A nanobody against a Leptospira ribbon-helix-helix antitoxin

The starting design is a 126-residue nanobody that sits against a helical surface of its target, a ribbon-helix-helix domain protein from Leptospira that is the antitoxin component of a toxin-antitoxin system. All structures and outcomes here are model predictions, and experiments might show something different.

Target sequence: MNSNLKEIDAVTEQLKSVQLALDYFKEKQLKRESVSEAAVEFVEKASLVLDRAERSEITLSEDQRRKIKNNLLKIRASLVKNQE

Starting nanobody: EVQLVESGGGVVQPGGSLRLSCAASGFTLDFASMYWYRQAAGIERELIASISAGVLTNYVDSVKGRFTISRDNSENTMYLQMNSLRAEDTGLYYCAKGSYRRFRGRGRPTPVPDVWGQGTLVTVSS

Folding the sequences together gives this model.
């Protein structure tokens, strides 16, 4: 994939957005607050990144894909368990 | 690239049932926040049902207990099962994909649809 400042910036922003949503979820979890909104936000952002990687619109390492997917599934499972 | 196509609308008697389909492409339906809206003549589209993160369902009171979202992930298709239909359920039904986010960082998150299907017509008539 050719290097492009706009493309690199967009991928970086999406990965930062996913990380911020993960941090927000963890903050709610530590405070023992409802996690439903944070979990939905994370799942949405993580799935967008994975969908774009599947369409070859962005490049993620195998390790990055695996970590994002594992967090997505784990955090989505918390939605069912908490039943908010 | 991201597309939604509704089907399954038709004419049905009061008390009858109908199942709408929303075929999705360009994204993984299983994880998405998806919505059903309906629009009666002369009024704005109204949200009637949602599924957030593929698992959390919500329904407006007027359809709760009568309408059910389901999905077939292998077909990347969402459904709306409509039972005990009434004349007031007549309208154009849309599926939508979007975000569930706060307006300018404030308040409770609300649906923010950004991709819509073309709609499928449901007529409940005796």
């Amino acid at each position: 994939m050719n290097s492009n400042l706009k493309e690199i910036d967009a991928v970086t922003e999406q990965l930062k957005s996913v990380q911020l949503a993960l941090d927000y979820f963890k903050e709610k979890q530590l405070k023992r607050e409802s996690v439903s909104e944070a979990a939905v936000e994370f799942v949405e952002k993580a799935s967008l990144v994975l969908d774009r990687a599947e369409r070859s619109e962005i490049t993620l390492s195998e390790d990055q894909r695996r970590k994002i997917k594992n967090n997505l599934l784990k955090i989505r499972a918390s939605l069912v368990k908490n039943q908010e | 690239e991201v597309q939604l196509v509704e089907s399954g609308g038709g004419v049905v008697q009061p008390g009858g049932s109908l199942r709408l389909s929303c075929a999705a492409s360009g994204f993984t339906l299983d994880f998405a926040s998806m919505y059903w809206y309906r629009q009666a003549a002369g009024i704005e589209r109204e949200l009637i049902a949602s599924i957030s993160a593929g698992v959390l369902t919500n329904y407006v009171d007027s359809v709760k207990g009568r309408f059910t979202i389901s999905r077939d992930n292998s077909e990347n298709t969402m459904y709306l099962q409509m039972n005990s239909l009434r004349a007031e359920d007549t309208g154009l039904y849309y599926c939508a994909k979007g975000s569930y986010r706060r307006f300018r960082g404030r308040g409770r998150p609300t649906p923010v649809p950004d991709v819509w299907g073309q709609g499928t017509l449901v007529t409940v008539s005796s």

Numbering runs sequentially along each chain, with no antibody scheme, and residues belong to the nanobody unless marked as the target's. In CDR1, the backbone of G26 hydrogen-bonds to target R55, T28 hydrogen-bonds to target D51 through backbone and side chain, and D30 forms a salt bridge with target R76. F31 nestles among target V43, S47, L72 and R76, while S33 hydrogen-bonds to target E44. CDR2 is largely nonpolar in its contacts: S52 meets target V40, A53 meets target V40 and V43, V55 lies against target R76, L79 and V80, and L56 rests on target L79. In CDR3, Y100 leans on target E44. Framework R71 sits near the like charge of target R76.

Each candidate is made from, and compared with, the best design so far, called the parent sequence.

The first candidate combines A53F and G98S, and it ranks far worse. No reliable placement on the target emerges. A53 fits against target V40 and V43, where a phenyl ring may simply be too large. G98 has no stable contact, but replacing a glycine could alter the base of CDR3, so either replacement may be responsible.

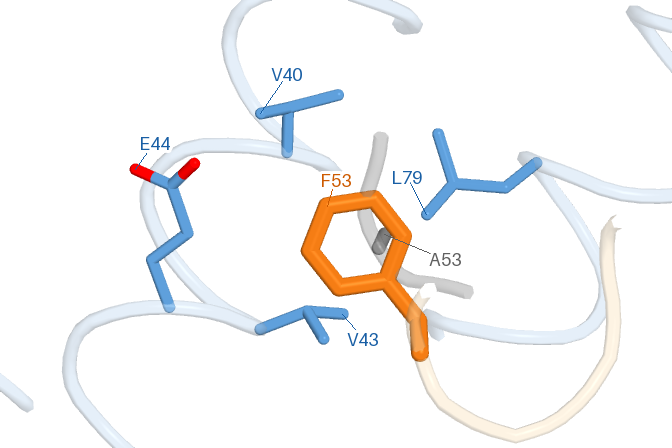
A53F beside target V40, V43, E44 and L79, with the old side chain gray, the new one orange and target residues blue. In every panel, a dashed line is a polar contact in that particular model; the discussion ignores those that don't recur across predictions.

T28I with G54P is predicted to impair binding severely, leaving the arrangement of the complex uncertain. Isoleucine lacks the hydroxyl that T28 offers to target D51. G54 only grazes target R76, but proline would restrict the backbone in the middle of CDR2 and might displace its neighbours.

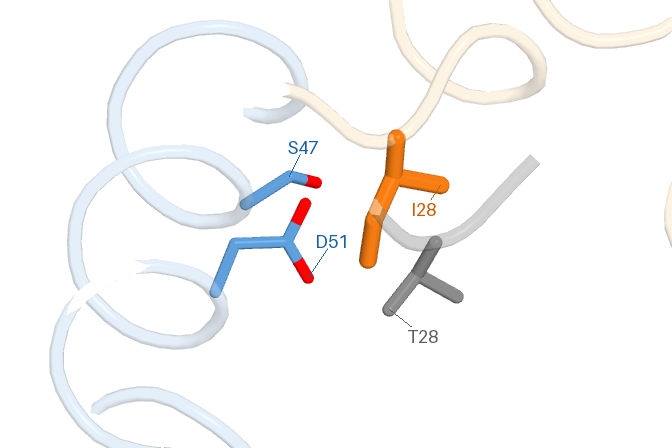
T28I with target S47 and D51.

For D30G and P109Y, the predicted effect is negative. Glycine cannot keep the salt bridge from D30 to target R76, and it may loosen CDR1. P109 has no lasting contact in the parent sequence, and since this candidate cannot be placed with confidence, the tyrosine's part is unknown.

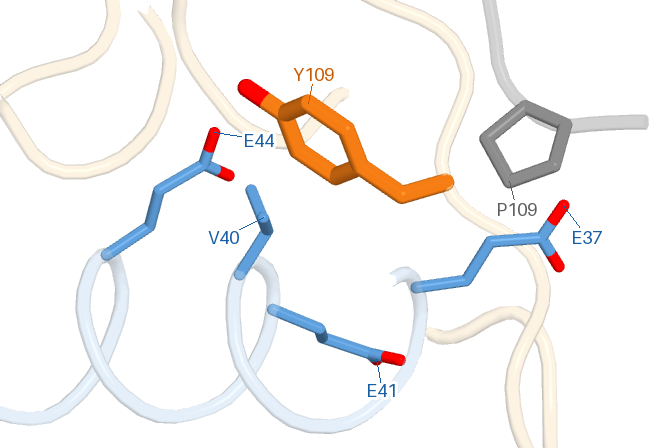
P109Y overlaid on the parent pose, near target E37, V40, E41 and E44.

Pairing V55W with P109K gives a candidate that ranks far worse, with no dependable binding geometry. The compact valine already touches target R76, L79 and V80, and tryptophan plausibly overfills that space. The lysine, which replaces a proline with no steady contact, could also contribute by changing the shape of CDR3.

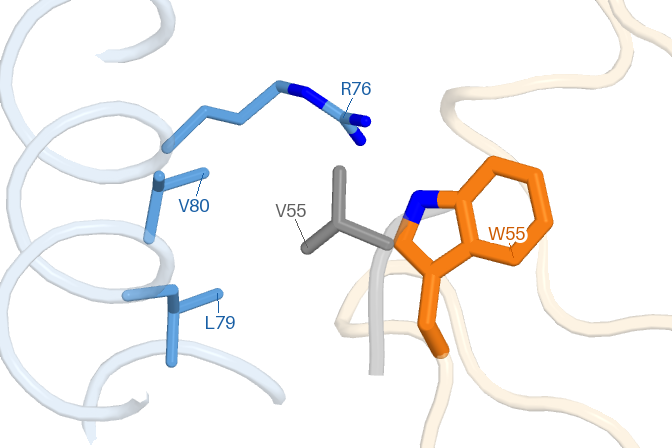
V55W against target R76, L79 and V80.

F31R together with P109H has a strongly negative predicted effect, and the nanobody's position becomes unclear. P109 has no regular partner to lose, whereas F31 lies among target V43, S47, L72 and R76. The likely difficulty is putting a positive charge into a partly nonpolar site already bordered by an arginine.

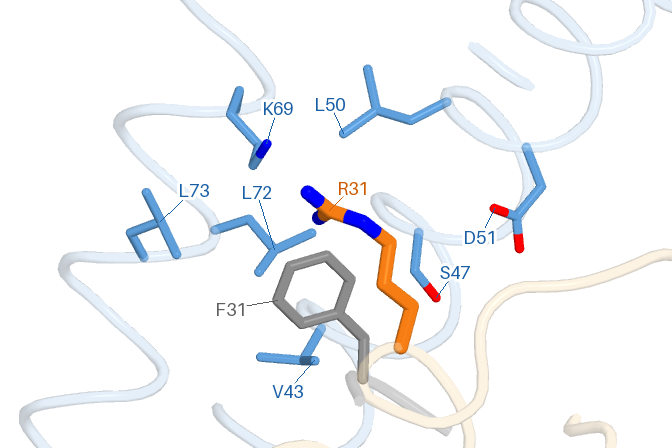
F31R overlaid on the parent pose, among target residues including V43, S47, D51, L72 and L73.

Y100L and P111L together are predicted to improve binding. Where Y100 touches only target E44, L100 lies along target E41, E44 and K45. L111 reaches target V40 and E44, while the proline had no stable contact. Charged side chains have nonpolar stems, and leucine probably suits those. P109 now meets target E41 as well, although S52 and A53 lose touch with target V40 and R102 approaches the like charge of target K45. Both leucines enter the parent sequence, sharing the credit.

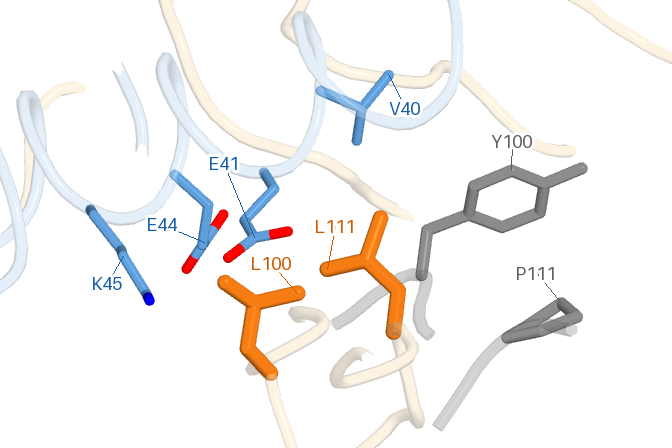
Y100L and P111L with target V40, E41, E44 and K45, the old binder overlaid on the new pose.

On this background, L56R with G98N ranks far worse and yields no trustworthy pose. The first replacement trades a hydrophobic neighbour of target L79 for a charged one. The second adds a side chain where G98 just brushes target E44, and room there may be limited.

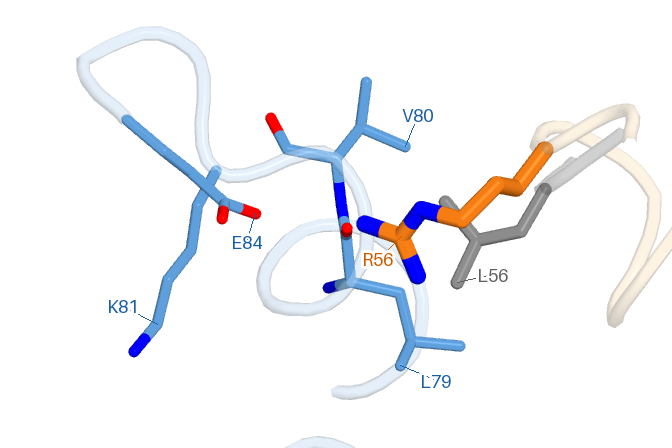
L56R overlaid on the parent pose, with target L79, V80, K81 and E84.

When L56R is paired with G26I, the predicted effect is strongly negative. Again the complex is poorly defined. Besides the loss of leucine against target L79, a branched residue at position 26 might disturb the backbone hydrogen bond to target R55. Arginine is common to this candidate and the previous one, which makes it a suspect without isolating it.

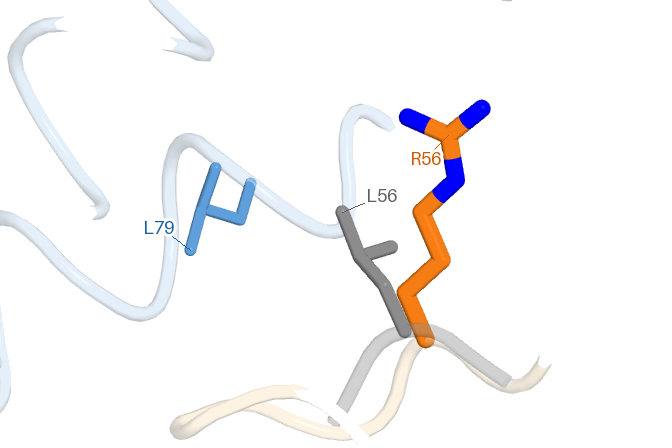
L56R overlaid on the parent pose, beside target L79.

The candidate carrying L100Y and P109D ranks worse. The restored tyrosine touches target E41, E44 and K45, just as leucine does. D109 gains a salt bridge to target K45, but puts a negative charge beside target E41, where proline had rested. That repulsion may outweigh the gain. L111 also loses target E44, and the candidate falls behind despite renewed contacts with target V40 and V43 and the separation of R102 from target K45.

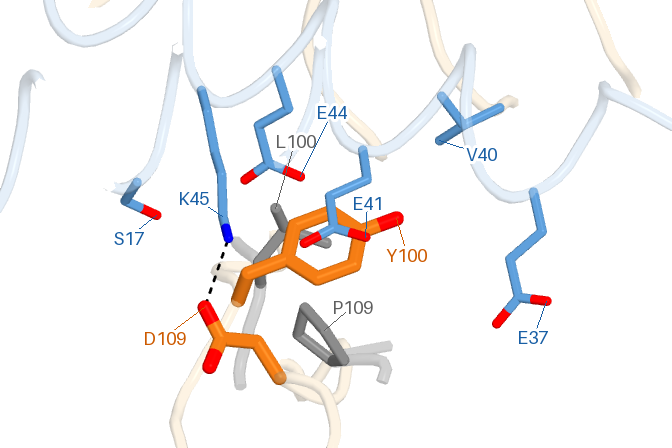
L100Y and P109D with target residues including V40, E41, E44 and K45.

F27K plus G54Q is predicted to impair binding greatly, with no convincing placement. F27 only skims target D51 and R55, and G54 only skims target R76, so direct contacts explain little. Loop structure is a more plausible cause: this phenylalanine commonly supports CDR1, and glycine allows turns that other residues resist.

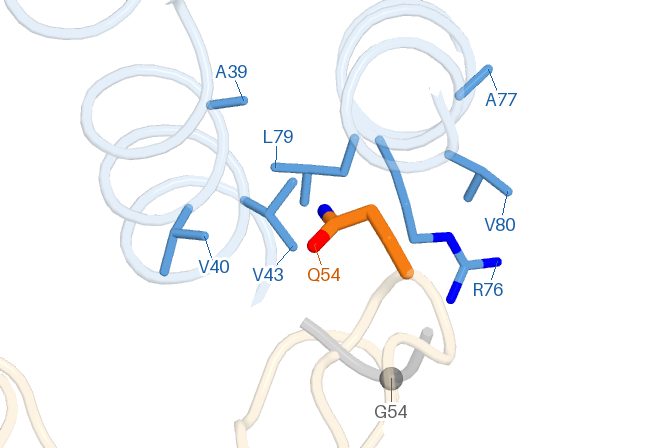
G54Q overlaid on the parent pose, near target residues including V40, V43, R76 and L79.

With T28V and F31Y, the predicted effect is negative. Valine resembles threonine in shape and keeps the backbone hydrogen bond to target D51, but loses the side-chain one. Tyrosine stays against target S47, L72 and R76, yet gives up the contact with target L73 that F31 makes in the parent sequence. Removing one hydroxyl, adding the other, or both could account for the cost.

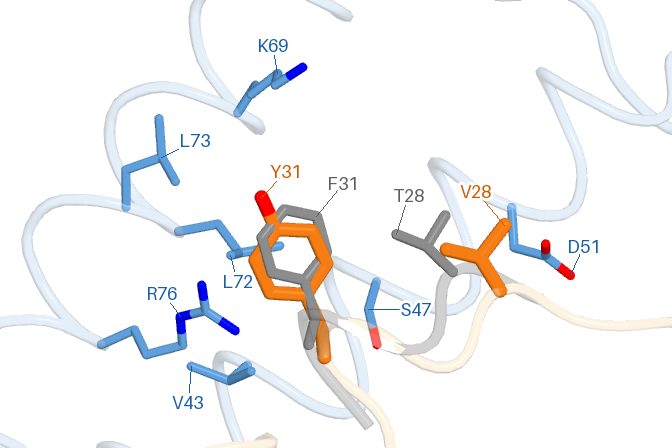
T28V and F31Y with target residues including S47, D51, L72, L73 and R76.

S52L with L56I ranks better. L52 comes lightly against target V40, where serine had no stable contact, and I56 rests on target L79 as leucine did. A little more nonpolar coverage or a better-seated CDR2 may help, but such small contact changes do not really explain the gain. Both replacements are carried forward.

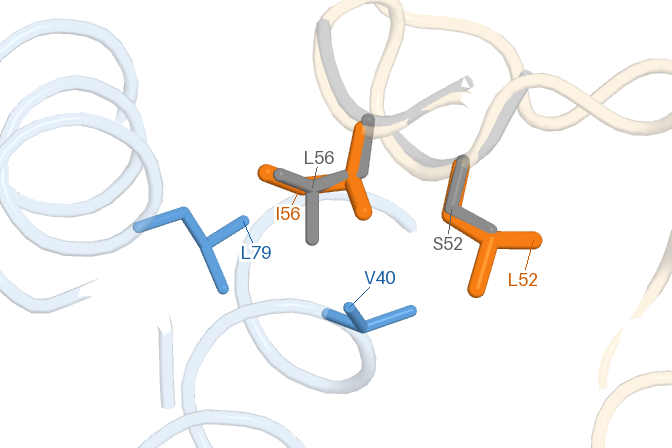
S52L and L56I beside target V40 and L79.

The combination of I56R and P109A is predicted to impair binding. R56 looks well connected: it lies against target L79 and Q83 and hydrogen-bonds to target S36 and the backbone of target L79. Alanine, however, loses the proline's contact with target E41, and R108 moves away from target K45. The cost of stripping water from arginine, or a looser CDR3, could outweigh the new bonds.

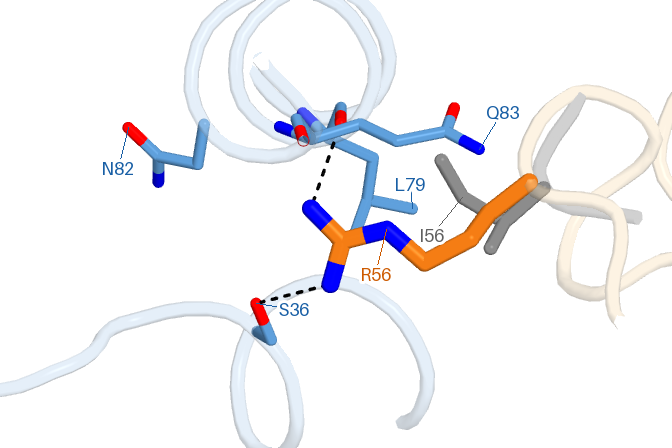
I56R with target S36, L79, N82 and Q83.

For D30Y with T110K, the predicted effect is positive. Y30 gives up the salt bridge to target R76 but keeps the backbone hydrogen bond, adds a side-chain one and lies against the arginine, as aromatic rings often do. Nearby, the G54 backbone bonds to target R76, F31 regains target V43 and A53 regains target V40. Position 110 makes no steady contact either way, so tyrosine is the likelier contributor, though it is not tested alone. Both join the parent sequence.

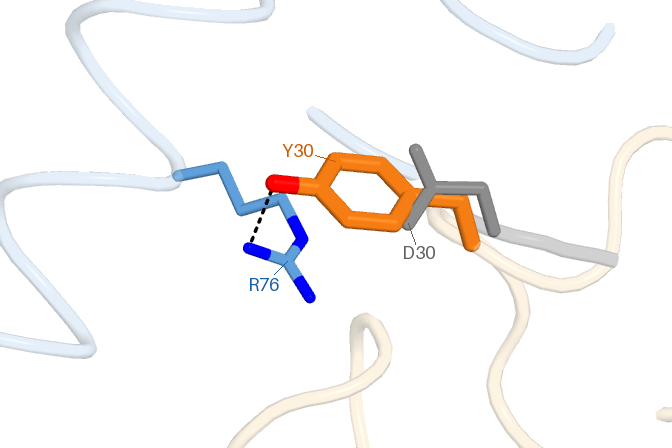
D30Y next to target R76.

A candidate with S33R and R108D ranks far worse and has no well-defined pose. In the parent sequence, R108 rests on target Y24 and forms a salt bridge with target E41, despite the nearby target K45. Aspartate is shorter and would repel that glutamate. S33 lightly touches target V40 and E44, and a long arginine there might crowd the interface.

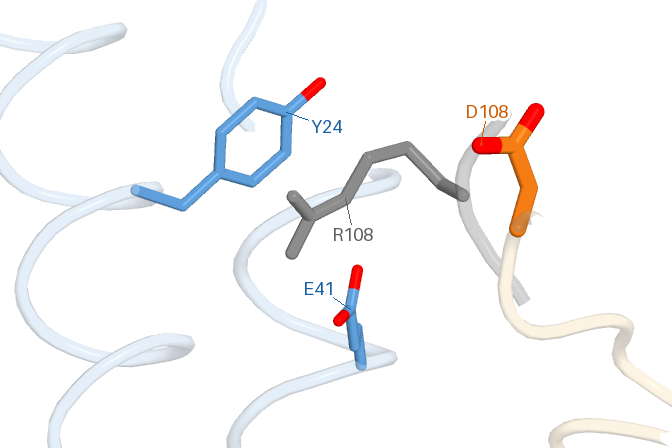
R108D overlaid on the parent pose, with target Y24 and E41.

Y30R and L100Y have a negative predicted effect. R30 loses all of the tyrosine's contacts with target R76, plausibly through repulsion, while Y100 keeps target E41 and K45 but loses target E44. The nanobody shifts, breaking the hydrogen bonds from G26 to target R55 and from T28 to target D51. New contacts, from F31 to target D51, A53 to target E44 and T57 to target Q83, apparently do not compensate.

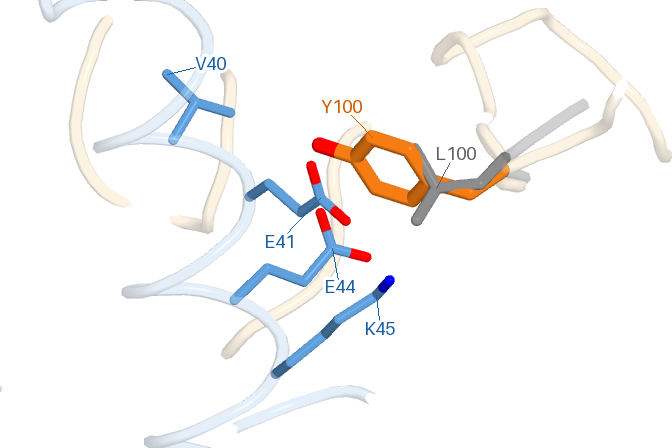
L100Y with target V40, E41, E44 and K45, the old binder overlaid on the new pose.

G26W with S99K ranks about the same, so the parent sequence stays. W26 preserves the backbone hydrogen bond to target R55 and adds contact with that arginine, while K99, like serine, only brushes target E44. Position 26 evidently can accommodate a large side chain, although the pair brings no net benefit.

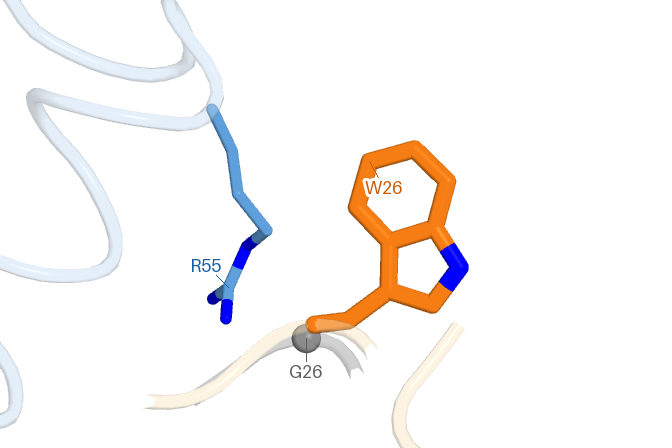
G26W beside target R55.

G26D combined with R108N is predicted to impair binding severely. D26 keeps the backbone bond to target R55 and lies against it. N108 loses the salt bridge to target E41 and scarcely reaches target Y24. Elsewhere, F31 loses target V43, A53 loses target V40 and G54 loses its bond to target R76. Since position 26 retains its contact, losing the arginine is the more likely cause, consistent with the candidate containing R108D.

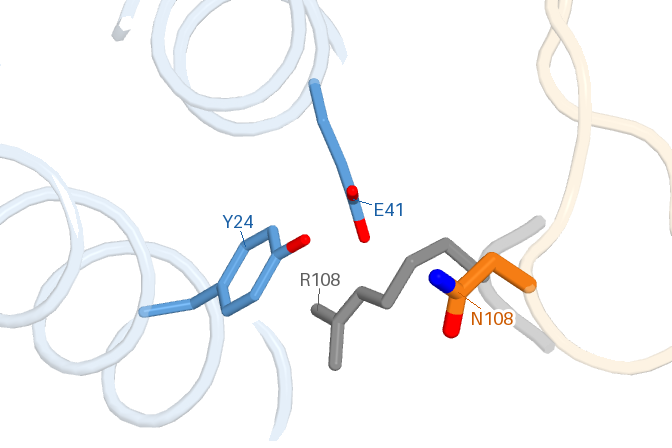
R108N with target Y24 and E41.

The best design overall thus carries D30Y, S52L, L56I, Y100L, T110K and P111L. It ranks far better than the starting nanobody, and its interface is predicted with moderate confidence.

Final nanobody: EVQLVESGGGVVQPGGSLRLSCAASGFTLYFASMYWYRQAAGIERELIASILAGVITNYVDSVKGRFTISRDNSENTMYLQMNSLRAEDTGLYYCAKGSLRRFRGRGRPKLVPDVWGQGTLVTVSS

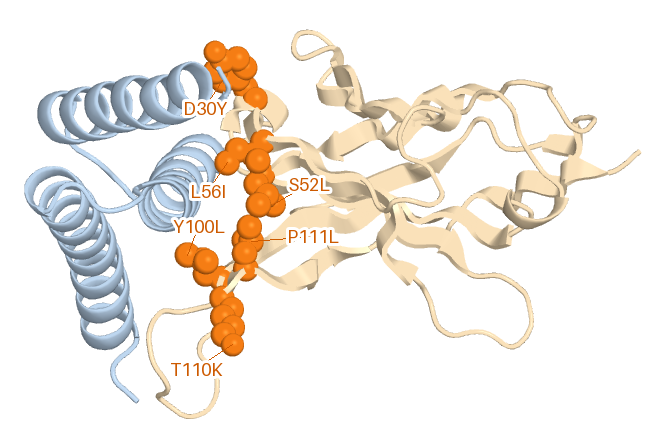
The whole final complex, with the target pale blue, the binder pale orange and side chains that differ from the start as orange spheres.

The predictions favor a binder that surrounds target R76 with aromatic side chains at 30 and 31, a compact V55, and backbone hydrogen bonds from positions 30, 53 and 54. Beside this centre, they favor the T28 hydroxyl for target D51, a backbone bond from 26 to target R55, small residues at 53 and 54, and aliphatic ones at 52 and 56 facing target V40 and L79. In CDR3, the preferred arrangement lays L100, P109 and L111 along the patch formed by target E41, E44 and K45, with K97 pairing with target E44 and R108 reaching target E41 and Y24.

Because replacements come in pairs, the lessons for single positions remain inferences. Still, the predictions argue against bulky rings at 53 or 55, arginine at 30, 31, 33 or 56, and giving up T28, G54, R108 or P109. On this surface, close nonpolar and aromatic fit with a few well-placed polar partners is expected to serve better than added charge at the contacts.